# An antibody Fv against a Lysinibacillus tetratricopeptide repeat protein

The target was a tetratricopeptide repeat protein from Lysinibacillus, or possibly one domain of it: MLKNLEQLILSGNFKDAEALYHKIDFQQFHDQLISIAYDNSNILYYTFLHYLLIKEESVELHNLAFSLFVNALTPIEGAYHCALFHAERLVALTNEQDPETLEHLLFLSEVPDKLVSNEKALETCHKILALDPGNKYAKETFKKLAKKK

The starting binder was an antibody Fv: VH: EVQLLESGGGLVQPGGSLRLSCAASGFPFRGIFMSWVRQAPGKGLEWVSSILAFGGYTYYADSVKGRFTISRDNSKNTLYLQMNSLRAEDTAVYYCARPDDSSSGGYADTLVWGQGTTVTVSS VL: QAVLTQPASLSASPGASASLTCTLRSGINVGDYGIYWYQQKPGSPPQYLLRYRSDSQKQQGSGVPSRFSGSKDASANAGILLISGLQSEDEADYYCMINDNMQLVFGGGTKLTVL

Structure prediction before any mutation:
């Protein structure tokens, strides 16, 4: 393809990169972006997502940004802080009514950086269980944190 | 200490099924990209499947697409590989693998391996 | 054509250096990939050695001696694992790997013999 997506992003040609983004389905875009970021930890891959988000904010792009920082760009200093920003925005955009977006906060409570406090994680578990009483992730997190004494 | 322990291998006839398990301990399993890699007797390494740390995304080698399913149960810290329609060429040692790193410094494809479980597909 | 090609075997003397190559097929360029290297001794699972994409983007595996290093030969379209100061314990199979669009692809492996 193409001057392929990676080369356009790394050269700062976001306009042509956006044209490619619109020509492929989102799953293909996700897989390509995650793959190149796994192999080359470059902040420009996120900068392109931010460019897209500024033009049209969406839950889908915020989910990808979170995924990019927690799966592929972890070598970049501050990656989990960037992931937290997108997780909090996802929760706000869904009005705290989507258990899946709330689970992003539980994930960040388990990373070594301690970005989400145990108190916040317990509160988030309660919110998830109120929406989805059978949620296994929230139940397991609650059990783990309630034993903290 | 980090441990990966594969199980569920055995002898099975062509067309049969097996489910492999990988019990993980000593690291935050929910935050870790996981893979299966296999090695046929006397042969090289072949990647089989991967599952991302978050989002439920899965990937498969062409040789196993449609027959194998990778999954994880974060409540049990366990990775699974469901293998259906097994063929003689699936005979191998199957390794469970994770990235060799902490959250602050590694590349996801820096795989660290368990001891493996043997699958033999023979009549 | 295989995606990654490695010579089947290589021999070198103790104290010398060995240069193991991992050649990418035509149609893909070594400059676009991080090259991952693994060591496997008989009866054992593979061990991660190092990753090399460029001098600014490389990683040594935990506990891997600095005498193991990675590089690339762009004219040969190949990744290179250099092992200097060869020791008898370096006798093993060596595999390269790349991530090609969420497909992890291994080379066929090189058996290194230390005479």
């Amino acid at each position: 393809m193409l001057k392929n997506l990676e080369q356009l992003i790394l050269s700062g040609n976001f306009k042509d990169a956006e044209a490619l983004y619109h020509k492929i389905d989102f799953q293909q875009f996700h897989d390509q972006l995650i793959s190149i970021a796994y192999d080359n930890s470059n902040i420009l891959y996120y900068t392109f997502l931010h460019y897209l988000l500024i033009k049209e904010e969406s839950v889908e792009l915020h989910n990808l940004a979170f995924s990019l920082f927690v799966n592929a760009l972890t070598p970049i200093e501050g990656a989990y802080h960037c992931a937290l920003f997108h997780a909090e925005r996802l929760v706000a955009l869904t009005n705290e009514q989507d258990p899946e977006t709330l689970e992003h906060l539980l994930f960040l409570s388990e990373v070594p950086d301690k970005l989400v406090s145990n108190e916040k994680a317990l509160e988030t578990c309660h919110k998830i269980l109120a929406l989805d009483p059978g949620n296994k992730y929230a139940k397991e997190t609650f059990k783990k944190l309630a034993k903290k004494k | 200490e980090v441990q990966l322990l594969e199980s569920g291998g055995g002898l099975v006839q062509p067309g049969g099924s097996l489910r492999l398990s990988c019990a993980a301990s000593g690291f935050p399993f929910r935050g870790i990209f996981m893979s299966w890699v296999r090695q046929a007797p006397g042969k090289g390494l072949e990647w089989v499947s991967s599952i991302l740390a978050f989002g439920g995304y899965t990937y498969y080698a062409d040789s196993v697409k449609g027959r194998f399913t990778i999954s994880r149960d974060n409540s049990k810290n366990t990775l699974y590989l469901q293998m259906n329609s097994l063929r003689a060429e699936d005979t191998a040692v199957y390794y469970c693998a994770r990235p060799d790193d902490s959250s602050s410094g590694g590349y996801a494809d820096t795989l660290v391996w368990g001891q493996g479980t043997t699958v033999t597909v023979s009549s | 054509q295989a995606v990654l090609t490695q010579p089947a075997s290589l021999s070198a003397s103790p104290g010398a250096s060995a240069s193991l190559t991992c050649t990418l097929r035509s149609g893909i360029n070594v400059g676009d990939y991080g090259i991952y290297w693994y060591q496997q001794k008989p009866g054992s699972p593979p061990q991660y050695l190092l990753r090399y994409r460029s001098d600014s983007q490389k990683q040594q595996g935990s506990g891997v001696p600095s005498r193991f290093s990675g590089s690339k030969d762009a004219s040969a379209n190949a990744g290179i694992l250099l092992i200097s100061g060869l020791q008898s314990e370096d006798e093993a199979d060596y595999y390269c790997m790349i991530n090609d669009n969420m497909q992890l692809v291994f080379g066929g492996g090189t058996k290194l013999t230390v005479l």

Residues are numbered sequentially along each chain, without a standard antibody numbering scheme. Nothing was measured: all structures and outcomes described here are computed predictions.

## The site

The Fv lay across a largely helical surface. One target helix, carrying H30, D31, I34, S35, Y38 and D39, met both antibody chains and led into a loop at N40. Heavy-chain CDR-H2 also reached a patch formed by target F66, V70, H104 and F107, while CDR-H3 approached the target loop containing T74 and P75. Each design below added a single edit to the current lead, the best design up to that point, and was compared with it.

## The end of the helix and the neighbouring loops

Light-chain Q57->N left the expected binding about the same. This CDR-L2 glutamine formed a hydrogen bond with target N40, and the shorter asparagine did likewise, so the length of the amide side chain appeared to matter little. The starting design remained the current lead.

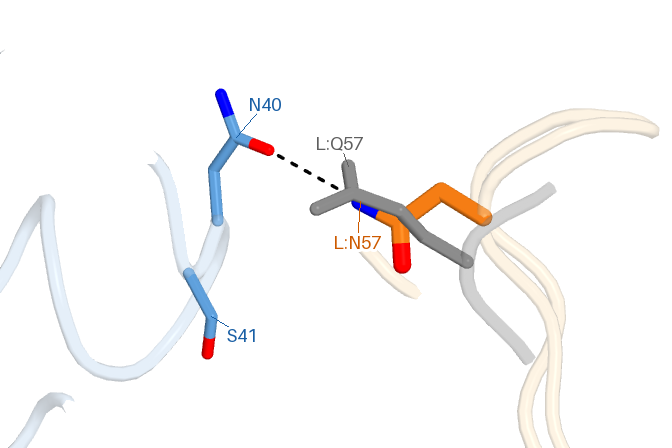
Light-chain Q57->N beside target N40 and S41, with the old side chain in gray, the new one in orange and target residues in blue. Here and below, any dashes link polar atoms that lie close in one sampled model; some don't hold up in repeat predictions, and the text doesn't count them.

Heavy-chain D109->L, in CDR-H3, was expected to give a stronger binder and became the current lead. Both side chains only grazed target Y38, and polar contacts were lost elsewhere, including the bond from light-chain Q57 to target N40, so the contacts did not explain the gain. One plausible reason is that leucine removed a negative charge near target D39 and offered a nonpolar neighbour to the tyrosine ring.

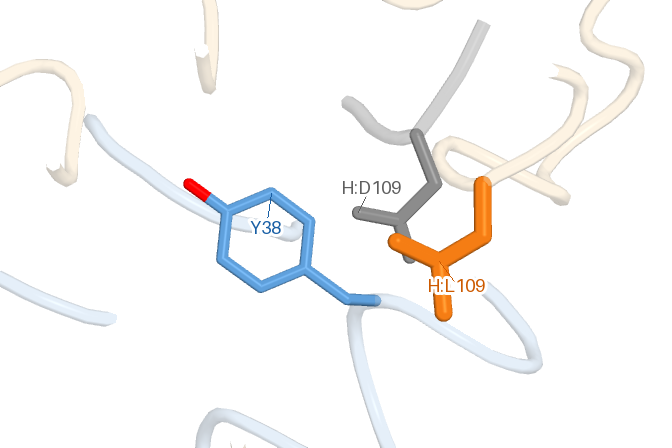
Heavy-chain D109->L beside target Y38.

With heavy-chain G106->S, the design was expected to be neither a stronger nor a weaker binder. The CDR-H3 glycine had no consistent contact with the target, and serine merely brushed target P75, apparently too lightly to matter. Glycine was retained.

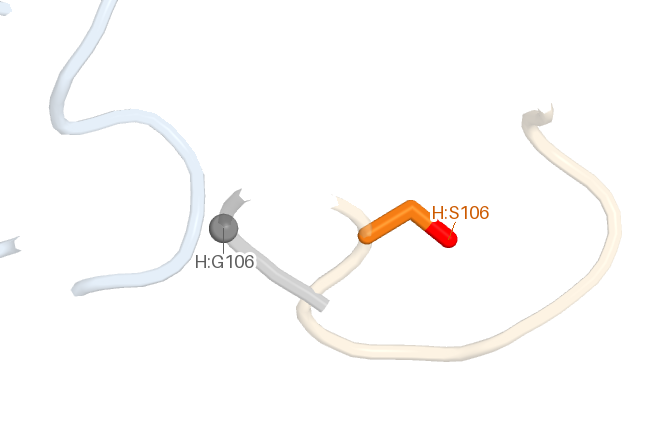
Heavy-chain G106->S, with the old binder laid onto the new pose and no target residue close enough to be drawn.

## The face of the helix and its margins

Heavy-chain Y59->H was expected to make a weaker binder and was set aside. The CDR-H2 tyrosine rested against target D31 and hydrogen-bonded to it, and histidine preserved both interactions. However, heavy-chain L52 lost contact with target Y38 and N71, and light-chain R53 lost its salt bridge to target D39. The smaller ring may have kept its bond at some cost to the surrounding fit.

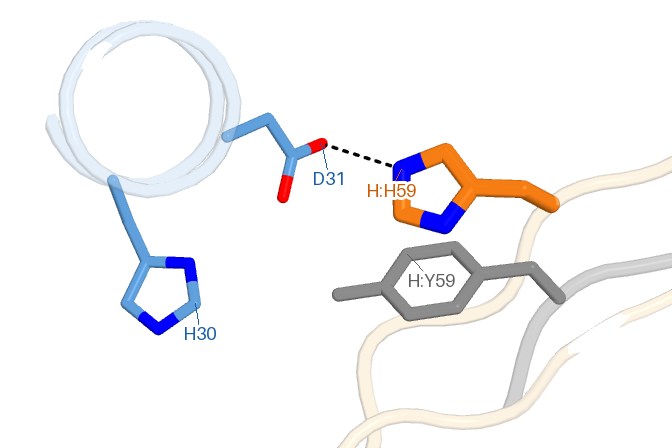
Heavy-chain Y59->H beside target H30 and D31.

Light-chain M102->Y, in CDR-L3, led to a weaker predicted binder, so methionine stayed. Methionine lay against target I34, S35 and Y38, with a backbone hydrogen bond to S35. Tyrosine touched the same residues and reached target D31, but the backbone bond disappeared. A rigid ring probably followed the helix surface less well than the flexible methionine.

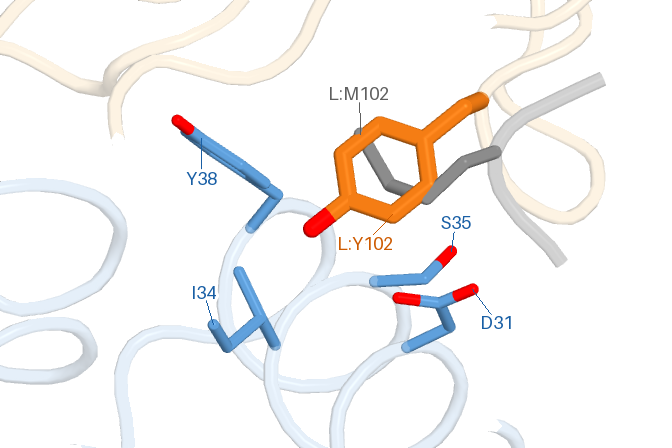
Light-chain M102->Y beside target D31, I34, S35 and Y38.

The design with light-chain Q57->W was expected to be a stronger binder and took over as the current lead. Glutamine by now made only glancing contact with target N40, whereas tryptophan lay against it. Given the neutral result with asparagine, a broad surface seemed more useful here than an amide. Other shifts may have contributed: light-chain N99 gained contacts with target S35 and heavy-chain R30 regained a salt bridge to target E110, although some heavy-chain contact with target Y38 was lost.

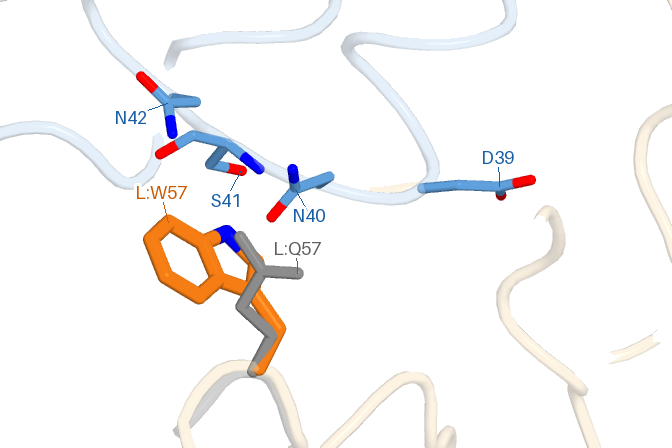
Light-chain Q57->W beside target D39, N40, S41 and N42, with the old binder laid onto the new pose.

Heavy-chain Y107->G yielded a stronger expected binder and was carried forward. The CDR-H3 tyrosine had leaned on target T74, while glycine made no persistent contact, and the salt bridge from heavy-chain R30 to target E110 was lost again. The contacts therefore gave no explanation. Removing a bulky side chain may have let the loop settle more easily, since glycine allows backbone shapes that other residues disfavor.

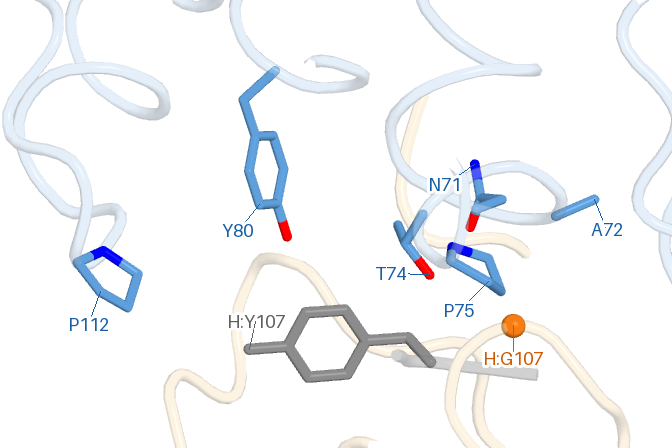
Heavy-chain Y107->G beside target N71, A72, T74, P75, Y80 and P112.

After heavy-chain Y59->F, the design was expected to be a much weaker binder, and tyrosine was kept. Phenylalanine lacks only the hydroxyl group, yet it lost the hydrogen bond to target D31 and nearly all contact with that residue, and the Fv shifted on the target. Histidine had kept the bond and cost less, which suggested that a donor to this carboxylate helped to hold the binder in place.

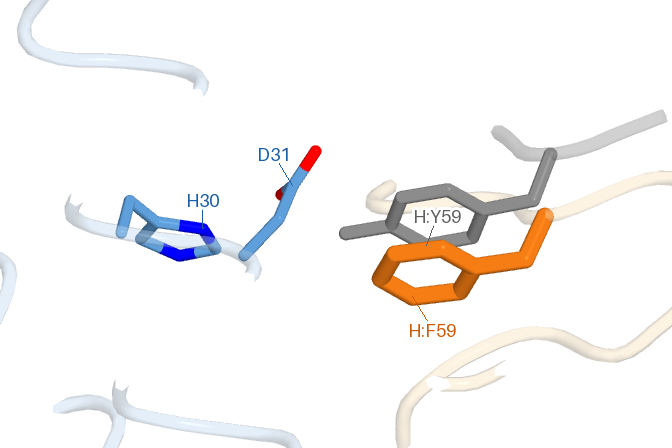
Heavy-chain Y59->F beside target H30 and D31.

Heavy-chain L109->E was predicted to give a far weaker binder and was dropped. In the current lead, leucine had come to rest against target Y38. Glutamate gave up that contact and placed its negative charge near target D39. Repulsion was the likely cause, in keeping with the earlier benefit of replacing aspartate here.

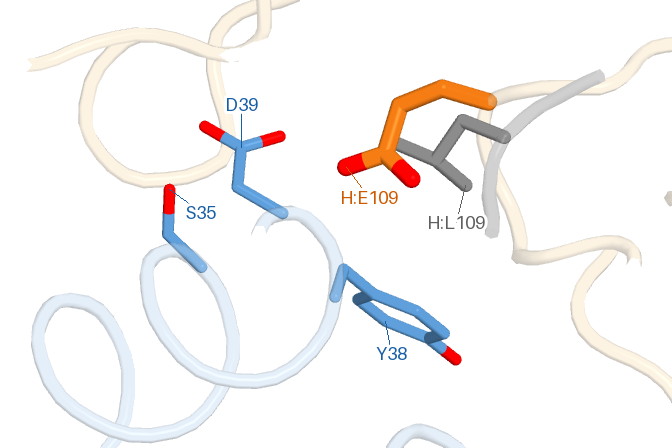
Heavy-chain L109->E beside target S35, Y38 and D39.

## The surface under CDR-H2

A design carrying heavy-chain A53->D was expected to be a stronger binder, and it became the current lead. Alanine had scarcely reached target N71, whereas aspartate formed a hydrogen bond with target S67. Heavy-chain framework residues N74 and S75 also came against target Y137 and E140, respectively. A carboxylate probably suited this position because it met a hydrogen-bond donor, whereas at heavy-chain position 109 it had an acidic neighbour.

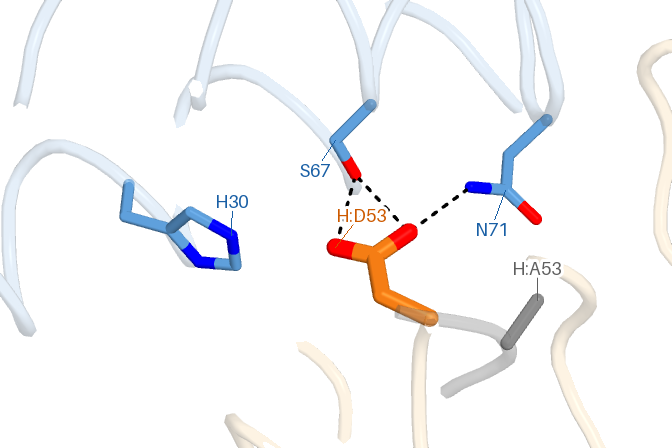
Heavy-chain A53->D beside target H30, S67 and N71.

Heavy-chain F54->Y made for a weaker expected binder and was not kept. Phenylalanine nestled among target F66, H104 and F107. Tyrosine retained F66 and H104 but exchanged F107 for V70, and heavy-chain N74 parted from target Y137. The added hydroxyl found no hydrogen-bond partner on the target and may have displaced the ring within this largely nonpolar patch.

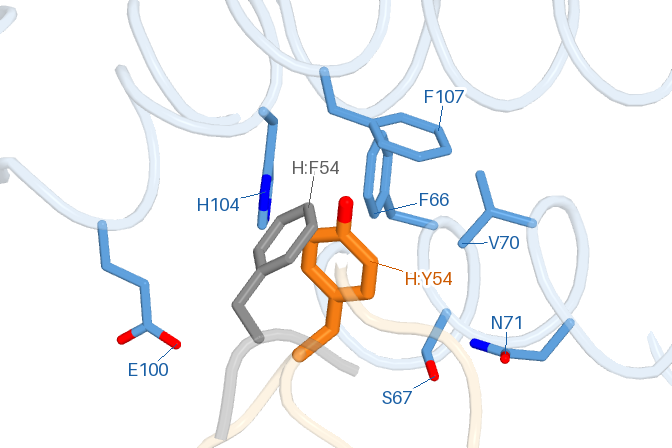
Heavy-chain F54->Y among target residues including F66, V70, H104 and F107, with the old binder laid onto the new pose.

For heavy-chain Y57->N, the prediction was a weaker binder, leaving the current lead unchanged. The tyrosine spanned target Q27 and H30. Asparagine still touched H30 and formed a hydrogen bond with Q27, while the framework contact with target Y137 was lost. The new bond apparently did not repay the loss of the ring, perhaps because surface hydrogen bonds must compete with water.

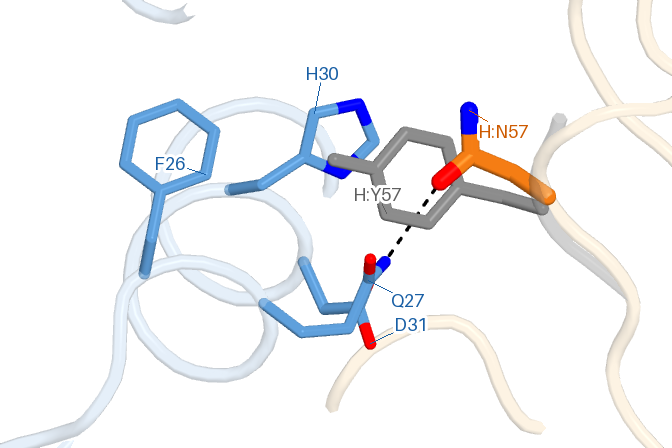
Heavy-chain Y57->N beside target F26, Q27, H30 and D31.

## Around target Y38

Heavy-chain L109->F was expected to produce a weaker binder, so leucine stayed. Both side chains lay against target Y38. With phenylalanine, however, heavy-chain G107 lost the backbone hydrogen bond that it now made to target T74, and light-chain R53 lost its bond to the backbone of target D39. The larger side chain may have disturbed the neighbouring loops despite being suitably nonpolar.

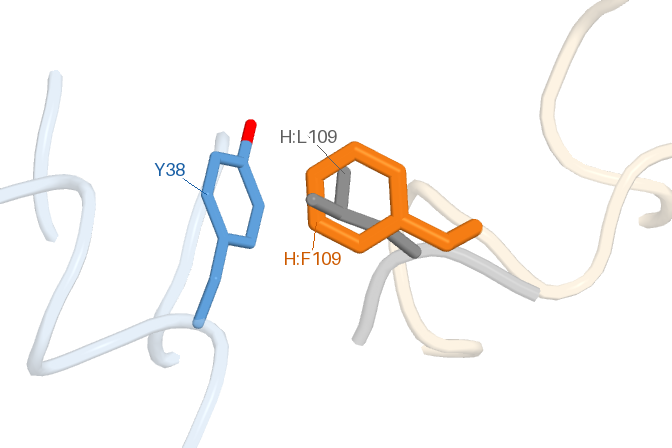
Heavy-chain L109->F beside target Y38.

With light-chain M102->F, the Fv was expected to be a weaker binder, and the edit was discarded. Methionine in the current lead covered target D31, I34, S35 and Y38. Phenylalanine kept the backbone hydrogen bond to S35 but no longer fitted closely against that residue. Loss of the bond thus could not explain both aromatic variants, and side-chain shape was the likelier common cause.

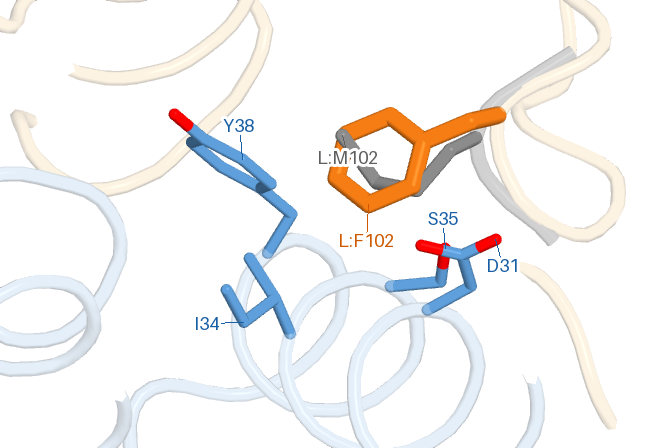
Light-chain M102->F beside target D31, I34, S35 and Y38.

Heavy-chain L109->N gave a much weaker predicted binder and was rejected. Asparagine traded leucine's contact with target Y38 for a hydrogen bond to target D39. Backbone bonds from heavy-chain G107 to target T74 and from light-chain M102 to target S35 also vanished. Since asparagine is neutral, repulsion alone could not account for the pattern at this position, which appeared to favor a nonpolar side chain of moderate size.

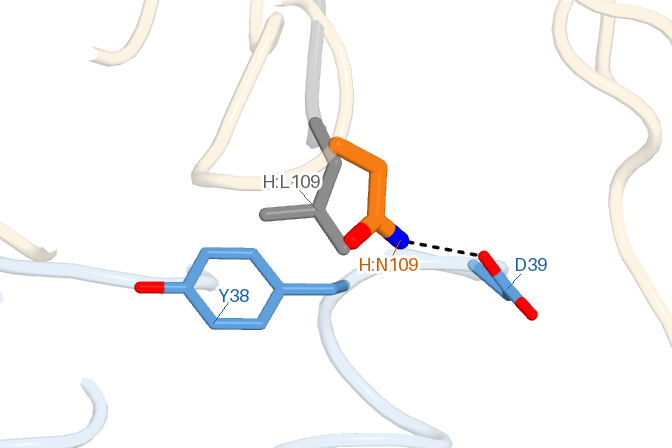
Heavy-chain L109->N beside target Y38 and D39.

## The target's T74 loop and aromatic patch

Heavy-chain G107->Y, which restored the starting residue, was expected to make a weaker binder, and glycine was retained. Tyrosine settled against target P75, but glycine's backbone hydrogen bond to target T74 was lost, as was that of light-chain M102 to target S35. The exchange thus favored glycine in both directions, possibly because it let the backbone approach the target loop.

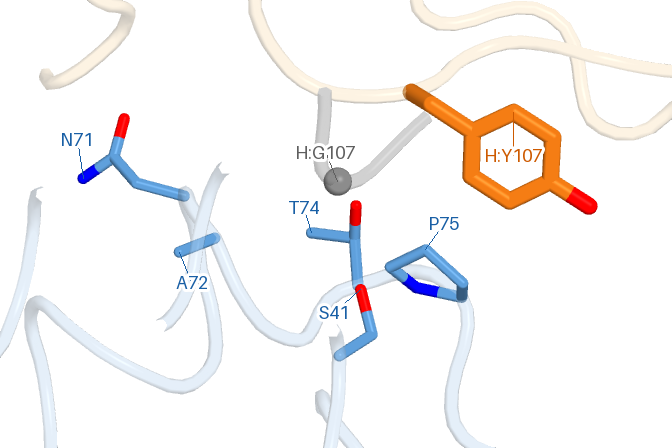
Heavy-chain G107->Y beside target S41, N71, A72, T74 and P75.

The design with heavy-chain F54->K was expected to be a far weaker binder and did not replace the current lead. Lysine left the contacts with target F66, H104 and F107 and formed a salt bridge with target E103, which heavy-chain R30 also engaged. These charge pairs seemed a poor substitute for burying a ring among aromatic neighbours. Tyrosine, which kept much of that contact, had cost less.

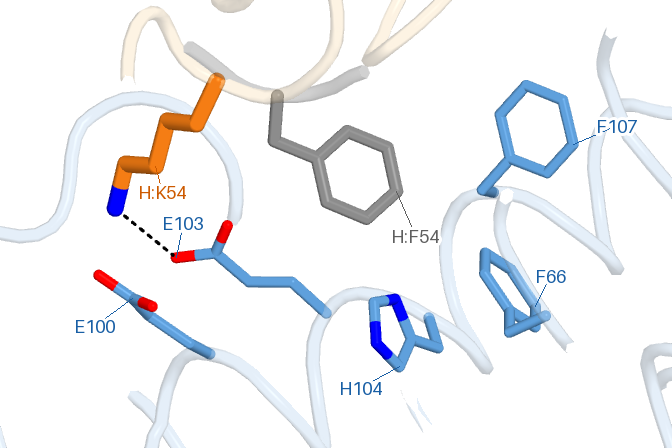
Heavy-chain F54->K beside target F66, E100, E103, H104 and F107.

## The interface as a whole

The best design combined heavy-chain A53->D + Y107->G + D109->L with light-chain Q57->W. It was expected to be a much stronger binder than the starting Fv, and its interface was predicted with confidence.

Its sequence was: VH: EVQLLESGGGLVQPGGSLRLSCAASGFPFRGIFMSWVRQAPGKGLEWVSSILDFGGYTYYADSVKGRFTISRDNSKNTLYLQMNSLRAEDTAVYYCARPDDSSSGGGALTLVWGQGTTVTVSS VL: QAVLTQPASLSASPGASASLTCTLRSGINVGDYGIYWYQQKPGSPPQYLLRYRSDSWKQQGSGVPSRFSGSKDASANAGILLISGLQSEDEADYYCMINDNMQLVFGGGTKLTVL

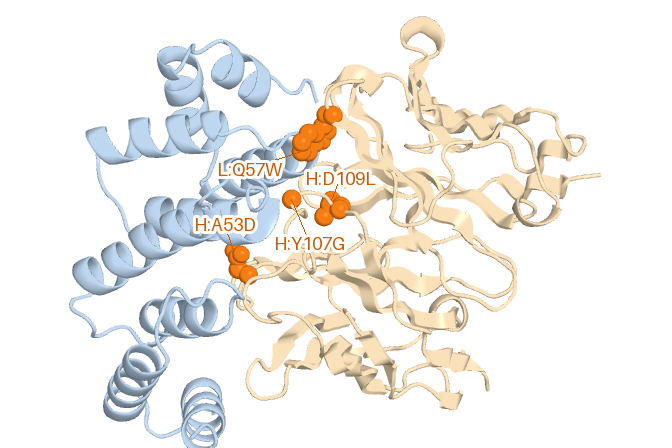
The whole final complex, with the target in pale blue, the binder in pale orange and the side chains that differ from the start as orange spheres.

The predictions pointed to heavy-chain positions 54, 59 and 109 as the main supports among those tested. They favored phenylalanine at 54 for the patch of target F66, H104 and F107, tyrosine at 59 to hydrogen-bond with target D31, and leucine at 109 beside target Y38. Elsewhere on the heavy chain, they favored aspartate at 53 for target S67, tyrosine at 57 across target Q27 and H30, and glycine at 107 near target T74. On the light chain, they favored a broad tryptophan at 57 over target D39 and N40, and a flexible methionine at 102 along the helix.

The same predictions argued against acidic or polar side chains at heavy-chain 109, against removing the hydrogen-bond donor at heavy-chain 59, and against adding a hydroxyl or a positive charge at heavy-chain 54. They also disfavored aromatic rings at heavy-chain 107 and 109 and at light-chain 102. Where a ring or nonpolar side chain already fitted this target well, they favored keeping that fit over trading it for a new hydrogen bond or salt bridge.